# Residue replacements in a minibinder against a Polyporales DUF427 domain-containing protein

The starting design was a helical minibinder of 92 residues, set against a loop-rich face of a DUF427 domain-containing protein from Polyporales.

Target sequence: MTVGINQHSAPDAVAFFWHNIMVKVSLSGTVLADSDDTITVEGNHYFPPDAVNAAALTPSTTHTTCPYKGVASYYNATLNGKTVVNDVAWYYPEPKEAANAIGGYVAFYKSKVDIDE

Starting binder sequence: MSEDPEKEFEEDLELLFKQLEELKKKGKIAPEHASQIAGALAYFYSENGKGKEYAKKFNEFLEEVDEENAEEKLEEAKEELKEIIKEIKKKR

This is the structural model for those sequences.
């Protein structure tokens, strides 16, 4: 049994669920992400980067630090050249090993977007 | 590789608490913020051989948190983590 913090594996209290069901994120009629290949962690859908509408997302200066996932970077939603929602999404560009499966994947704040599954 | 992973965990949590306080100043605490803090609890219990025992409580937390109670739930999880850190320090 491991004593202390083991930086090498996904936490067994935290489920990672791989989905085969289409999940779609939109904001004001614009699709922000659309994939049948998402991973759910901590109740949040994480979208592969190639399923994300990069033209609608711009870098934010916001960061948060998770002890097992690493440093999250954030996006604002930008529609028609104007930022319409701050800090709409986050991702882990350089995840810790426990969260390698979602490295670069993008998750969205449910209260700030429309999510259809 | 970390030379003192428990100290790294403590430092990451203190930074996260500060970062979440800054986010709170910008707007309301969302359920996802509370879930992030609860995820740190789940991680701690996993690393200490109690992950399977804690998983049910963690999933119940995720089901319970919503827009109306997010700040309260975040503070509850944050306080539990602070108690854990205190107990870790006492064992040193």

Binder helix 1 ran along target T64 to P67 and formed salt bridges with target K96. Helix 2 stretched from target W90, Y109 and K110 to the target's P11 to A13 loop, while helix 3 reached target A13, V14 and E42. All structures and outcomes here were computed, and none was tested experimentally. Each mutant was compared with its parent, the best design up to that point.

## 1. Positions 46 and 81

The replacements were S to K at position 46 and L to A at position 81. Binder S46 had packed against target P11 and hydrogen-bonded to target D12 and A13, while L81 made no lasting target contact. Predicted target engagement was comparable to the parent's, and the parent was kept. K46 only packed against target D12, suggesting that the serine's hydrogen bonds were dispensable.

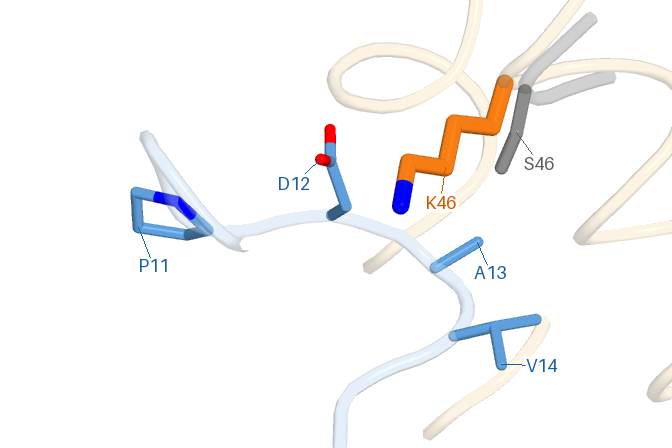
S to K at position 46 beside target P11 to V14, with the old side chain gray, the new one orange and target residues blue. Each close-up shows one of several predicted models, with close polar atoms joined by dashes; only those that persist from model to model count as bonds in the text.

## 2. Positions 8 and 15

This mutant combined E to S at position 8 with L to M at position 15. Binder E8 had hydrogen-bonded to target Q7 and paired with target K96, and L15 lay against target T65. The result was a steep decline in predicted binding. S8 lost steady contact, whereas M15 still met target T65. Either the lost polar contacts or the more flexible methionine could have been responsible.

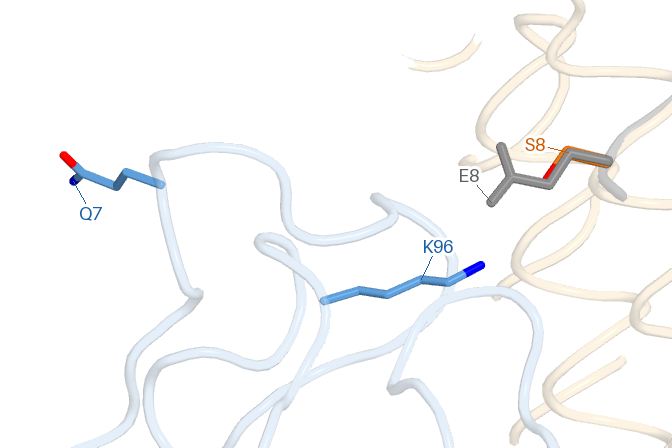
E to S at position 8, with target Q7 and K96.

## 3. Positions 15 and 35

Here L to M at position 15, beside target T65, accompanied S to L at position 35, where the serine had grazed target E42. Benchmarked against the parent, the mutant ranked far lower for predicted binding. No reliable pose emerged. Methionine was shared with mutant 2, making it a suspect, although leucine may also have suited the nearby carboxylate poorly.

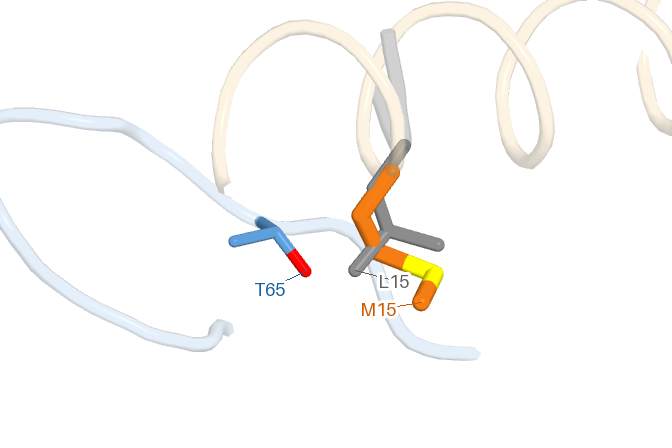
L to M at position 15, with target T65.

## 4. Positions 19 and 67

The replacements were Q to Y at position 19 and E to D at position 67. Binder Q19 had packed against target T64 and hydrogen-bonded to target H63 and T65, while E67 touched target S111. The mutant was predicted to underperform the parent badly. Its placement was uncertain, but a rigid ring probably could not reproduce the glutamine amide's bonds to the target backbone.

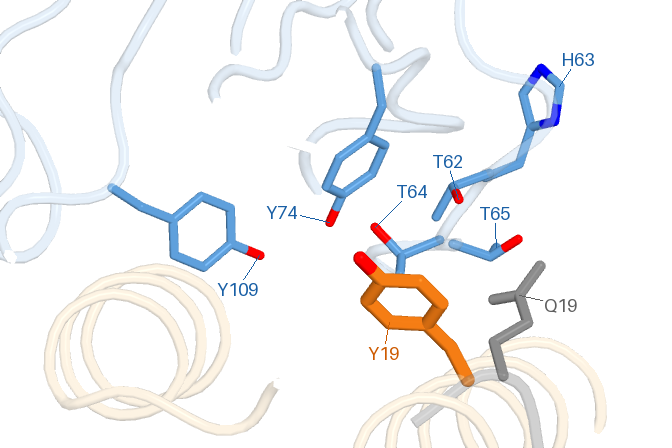
Q to Y at position 19, overlaid on the parent's pose, with target T62 to T65, Y74 and Y109.

## 5. Positions 16 and 36

This mutant paired L to M at position 16 with Q to F at position 36. Binder L16 had rested on target T64 and T65, and Q36 hydrogen-bonded to target T64. Predicted engagement improved, and the mutant became the parent. M16 lay along target T65, C66 and P67, and F36 met target W90. Either new nonpolar contact might have supplied the gain.

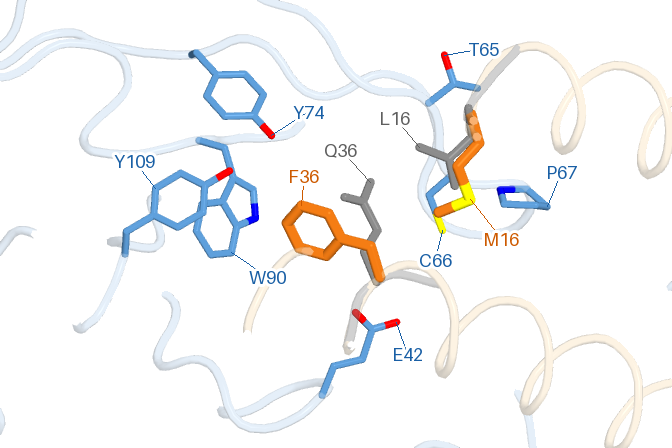
L to M at position 16 and Q to F at position 36, with target T65 to P67 and W90.

## 6. Positions 12 and 62

The replacements were D to N at position 12 and L to T at position 62. Binder D12 had contacted target T65 and P67 and formed a salt bridge with target K96, while L62 lay against target E42. Together they brought a sharp fall in predicted binding. The complex could not be modelled reliably. Neutralizing the aspartate plausibly cost an anchor, though losing the leucine may also have mattered.

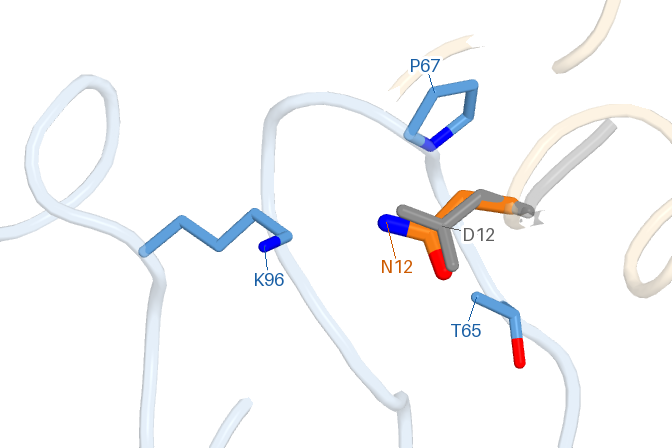
D to N at position 12, with target T65, P67 and K96.

## 7. Positions 15 and 55

Here L to F at position 15 accompanied A to E at position 55. The old residues had touched target T65 and A13, respectively. Against the parent, the mutant ranked much lower for predicted binding. It had no well-defined pose, perhaps because one or both larger side chains crowded the interface.

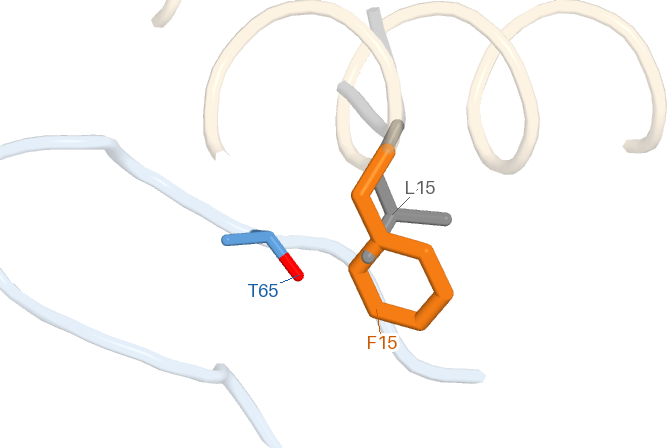
L to F at position 15, with target T65.

## 8. Positions 5 and 36

The replacements were P to K at position 5 and F to Q at position 36, restoring the original glutamine. Binder P5 had contacted target I5, and F36 target W90. The mutant was predicted to outperform the parent and succeeded it, retaining M16. The pose shifted: K5 had no persistent contact, Q36 met target C66, and binder Y43 left target I5 and P67 for A98. The phenylalanine thus appeared unnecessary, although neither replacement could be credited alone.

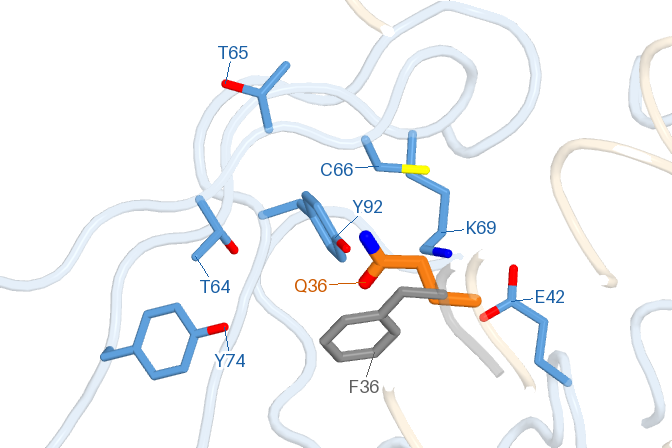
F to Q at position 36, with target T64 to C66, K69 and Y74.

## 9. Positions 13 and 35

This mutant combined L to F at position 13 with S to Q at position 35. Binder L13 had packed against target P67, and S35 brushed target E42. Predicted engagement was reduced. Q35 gained a hydrogen bond to target N44, but binder F13 and M16 both lost target P67, and binder E32 lost its salt bridge to target K110. The added bulk may have unsettled the fit.

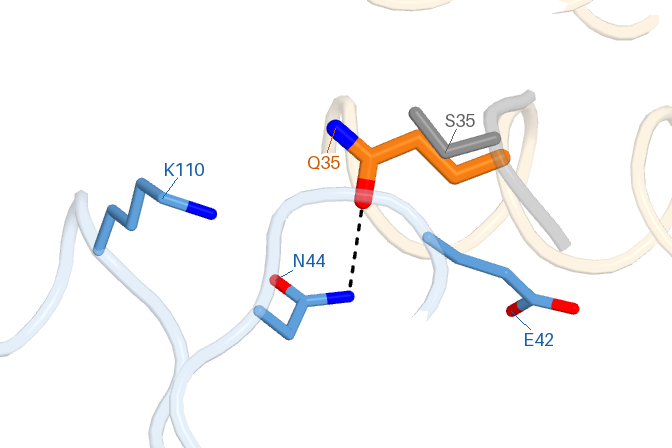
S to Q at position 35, with target E42, N44 and K110.

## 10. Positions 35 and 46

The replacements were S to Y at position 35, near target E42, and S to G at position 46, where serine had touched target P11 and hydrogen-bonded to the target A13 backbone. A large drop in predicted binding followed. Y35 packed against target E42, while G46 scarcely reached its loop. Glycine may have weakened both packing and helix 2, and every enlargement at position 35 had now accompanied a loss.

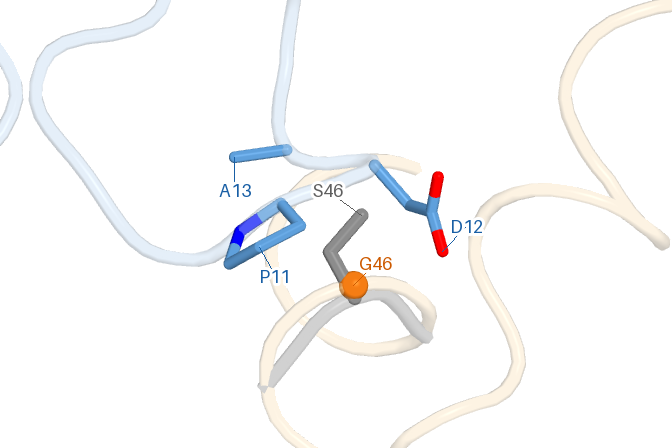
S to G at position 46, with target P11, D12 and A13.

## 11. Positions 8 and 47

Here E to D at position 8 joined E to K at position 47. Binder E8 had paired with target K96, and E47 only skimmed target P11. The mutant ranked about level with the parent for predicted binding and was not adopted. Neither new residue held a target contact, so the position 8 salt bridge seemed expendable in this parent.

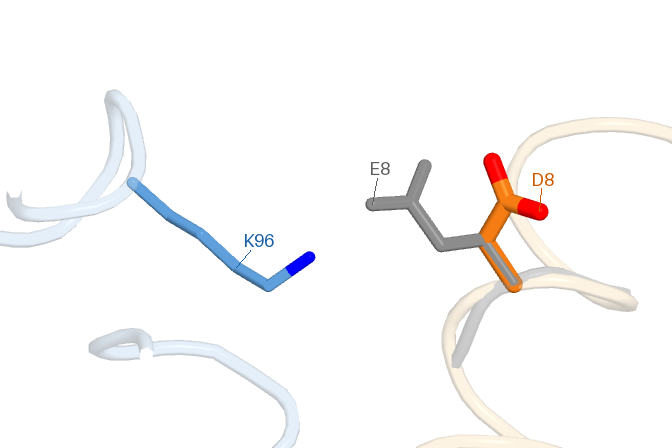
E to D at position 8, with target K96.

## 12. Positions 31, 32, 33 and 79

The replacements were P to E at position 31, E to D at position 32, H to K at position 33 and E to K at position 79. Binder E32 had engaged target W90, Y109 and K110, and H33 had packed against and hydrogen-bonded to target Y109. The others lacked stable contacts. The mutant was predicted to fall far short of the parent. No dependable pose was found, possibly because the shorter acid and the lysine near target K110 disrupted this polar cluster.

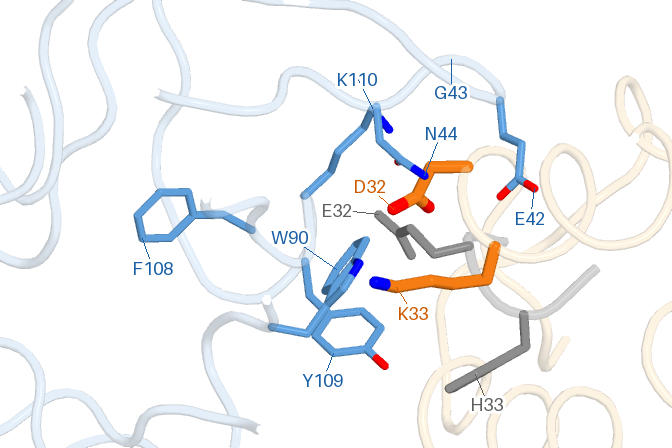
E to D at position 32 and H to K at position 33, overlaid on the parent's pose, with target W90, Y109 and K110.

## 13. Positions 15, 46, 58 and 84

This mutant carried L to E at position 15, S to A at position 46, F to Y at position 58 and I to A at position 84. Binder L15 had contacted target T65, S46 target P11 and A13, and F58 target E42, while I84 had no regular target partner. Predicted engagement rose, and all four were carried forward. E15 retained target T65, A46 packed against target P11 and D12, and Y58 made only glancing contact. Alanine's helix preference or glutamate's polarity might have helped, but the contacts did not establish a cause.

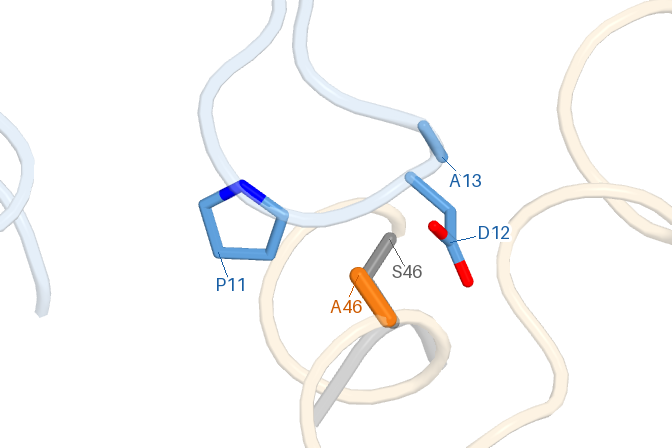
S to A at position 46, with target P11, D12 and A13.

## 14. Positions 19 and 33

The replacements were Q to H at position 19 and H to I at position 33. Binder Q19 had touched target T64 and hydrogen-bonded to the target T65 backbone, and H33 had packed against and hydrogen-bonded to target Y109. The pair produced a marked decline in predicted binding. Both new residues preserved the packing but lost the hydrogen bonds, and binder E32 lost its salt bridge. Packing alone was apparently insufficient here.

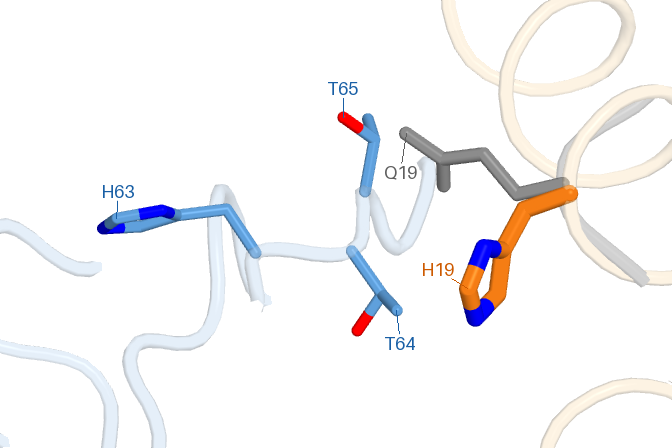
Q to H at position 19, with target H63, T64 and T65.

## 15. Positions 5 and 13

Here K to R at position 5 accompanied L to V at position 13. Binder K5 had grazed target E97, and L13 rested on target P67. Predicted binding ranked about equal to that of the parent, which was retained. R5 made no steady contact, while binder V13 and A40 both met target P67, suggesting that a smaller side chain sufficed.

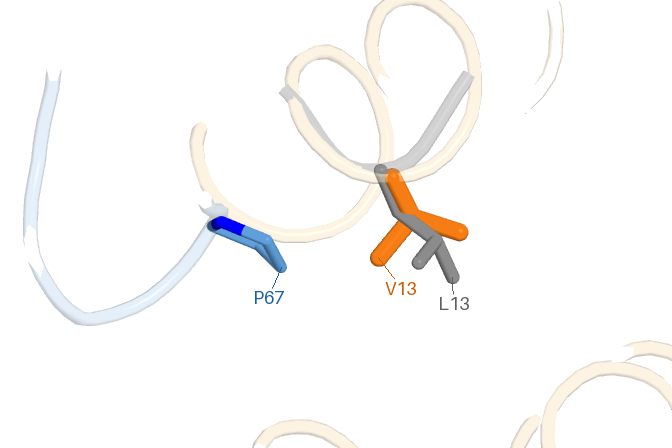
L to V at position 13, with target P67.

## 16. Positions 13 and 51

The replacements were L to G at position 13, against target P67, and G to D at position 51, at the fringe of target D12 and A13. The mutant was predicted to perform like the parent and did not displace it. Both new residues made marginal contact, but binder A40 gained packing against target P67 and Y68, perhaps compensating for the missing leucine.

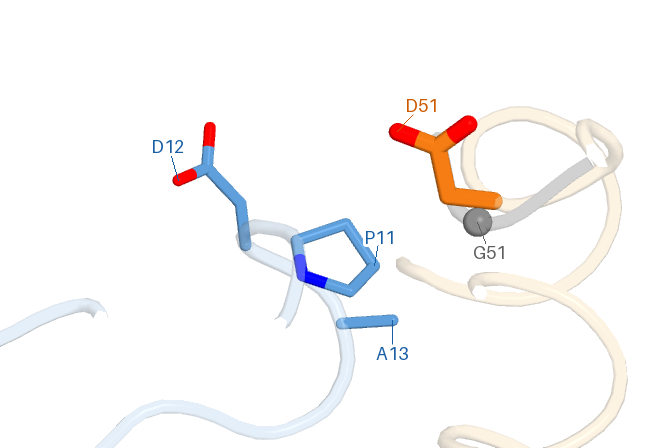
G to D at position 51, with target P11, D12 and A13.

## 17. Positions 32 and 62

This mutant paired E to D at position 32 with L to K at position 62. Binder E32 had engaged target W90, Y109 and K110, and L62 lay against target E42. Predicted engagement was greatly reduced. D32 kept only target Y109, while K62 hydrogen-bonded to the target E42 backbone. Aspartate was probably too short to span the site, consistent with mutant 12, though losing L62 could also have contributed.

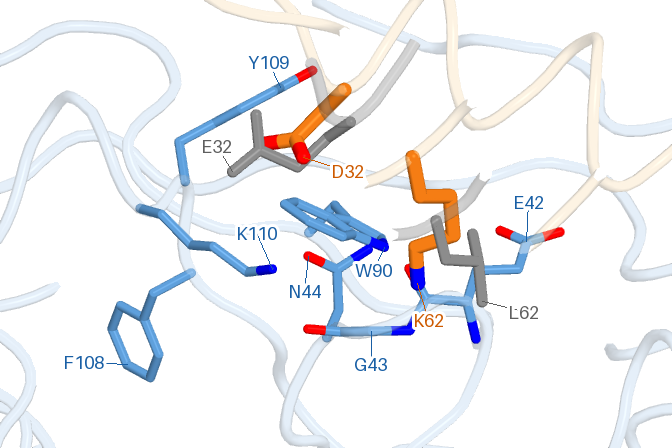
E to D at position 32 and L to K at position 62, with target E42, W90, Y109 and K110.

## The final design and what the predictions favored

Mutant 13 was best overall, with a confidently modelled interface and far better predicted binding than the start. It differed from the starting binder by K5, E15, M16, A46, Y58 and A84.

Final binder sequence: MSEDKEKEFEEDLEEMFKQLEELKKKGKIAPEHASQIAGALAYFYAENGKGKEYAKKYNEFLEEVDEENAEEKLEEAKEELKEAIKEIKKKR

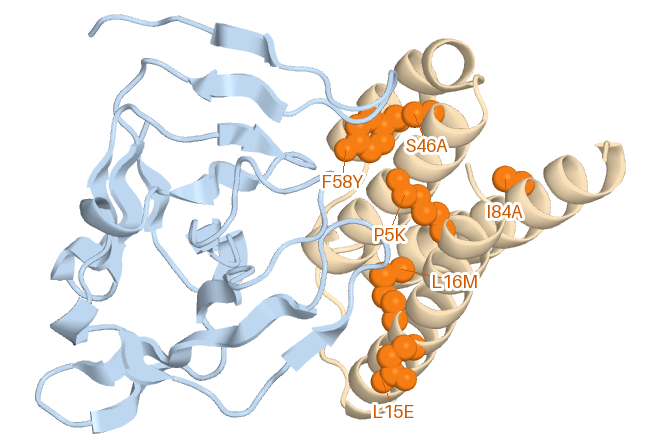
The final complex, with the target pale blue, the binder pale orange and side chains differing from the start as orange spheres.

Because replacements came in groups, individual preferences remained inferences. The predictions favored keeping the binder's polar anchors: an acid at position 12 for target K96, glutamine at 19 for the target T65 backbone, full-length glutamate at 32 for target W90, Y109 and K110, and histidine at 33 for target Y109. Around these they favored nonpolar packing, with binder F9 and M16 on target P67, Y43 on target P11, Y68 and A98, A46 on target P11 and D12, and L62 on target E42. Glutamate at binder position 15 and glutamine at 36 were also compatible with the best predicted binding.

Binder positions 8 and 47 tolerated change, and position 13 tolerated smaller residues. The predictions argued against rings at binder positions 13 and 19, methionine or phenylalanine at 15, enlargement at 35, glycine at 46, glutamate at 55, polar residues at 62, and neutralizing or shortening the anchoring acids.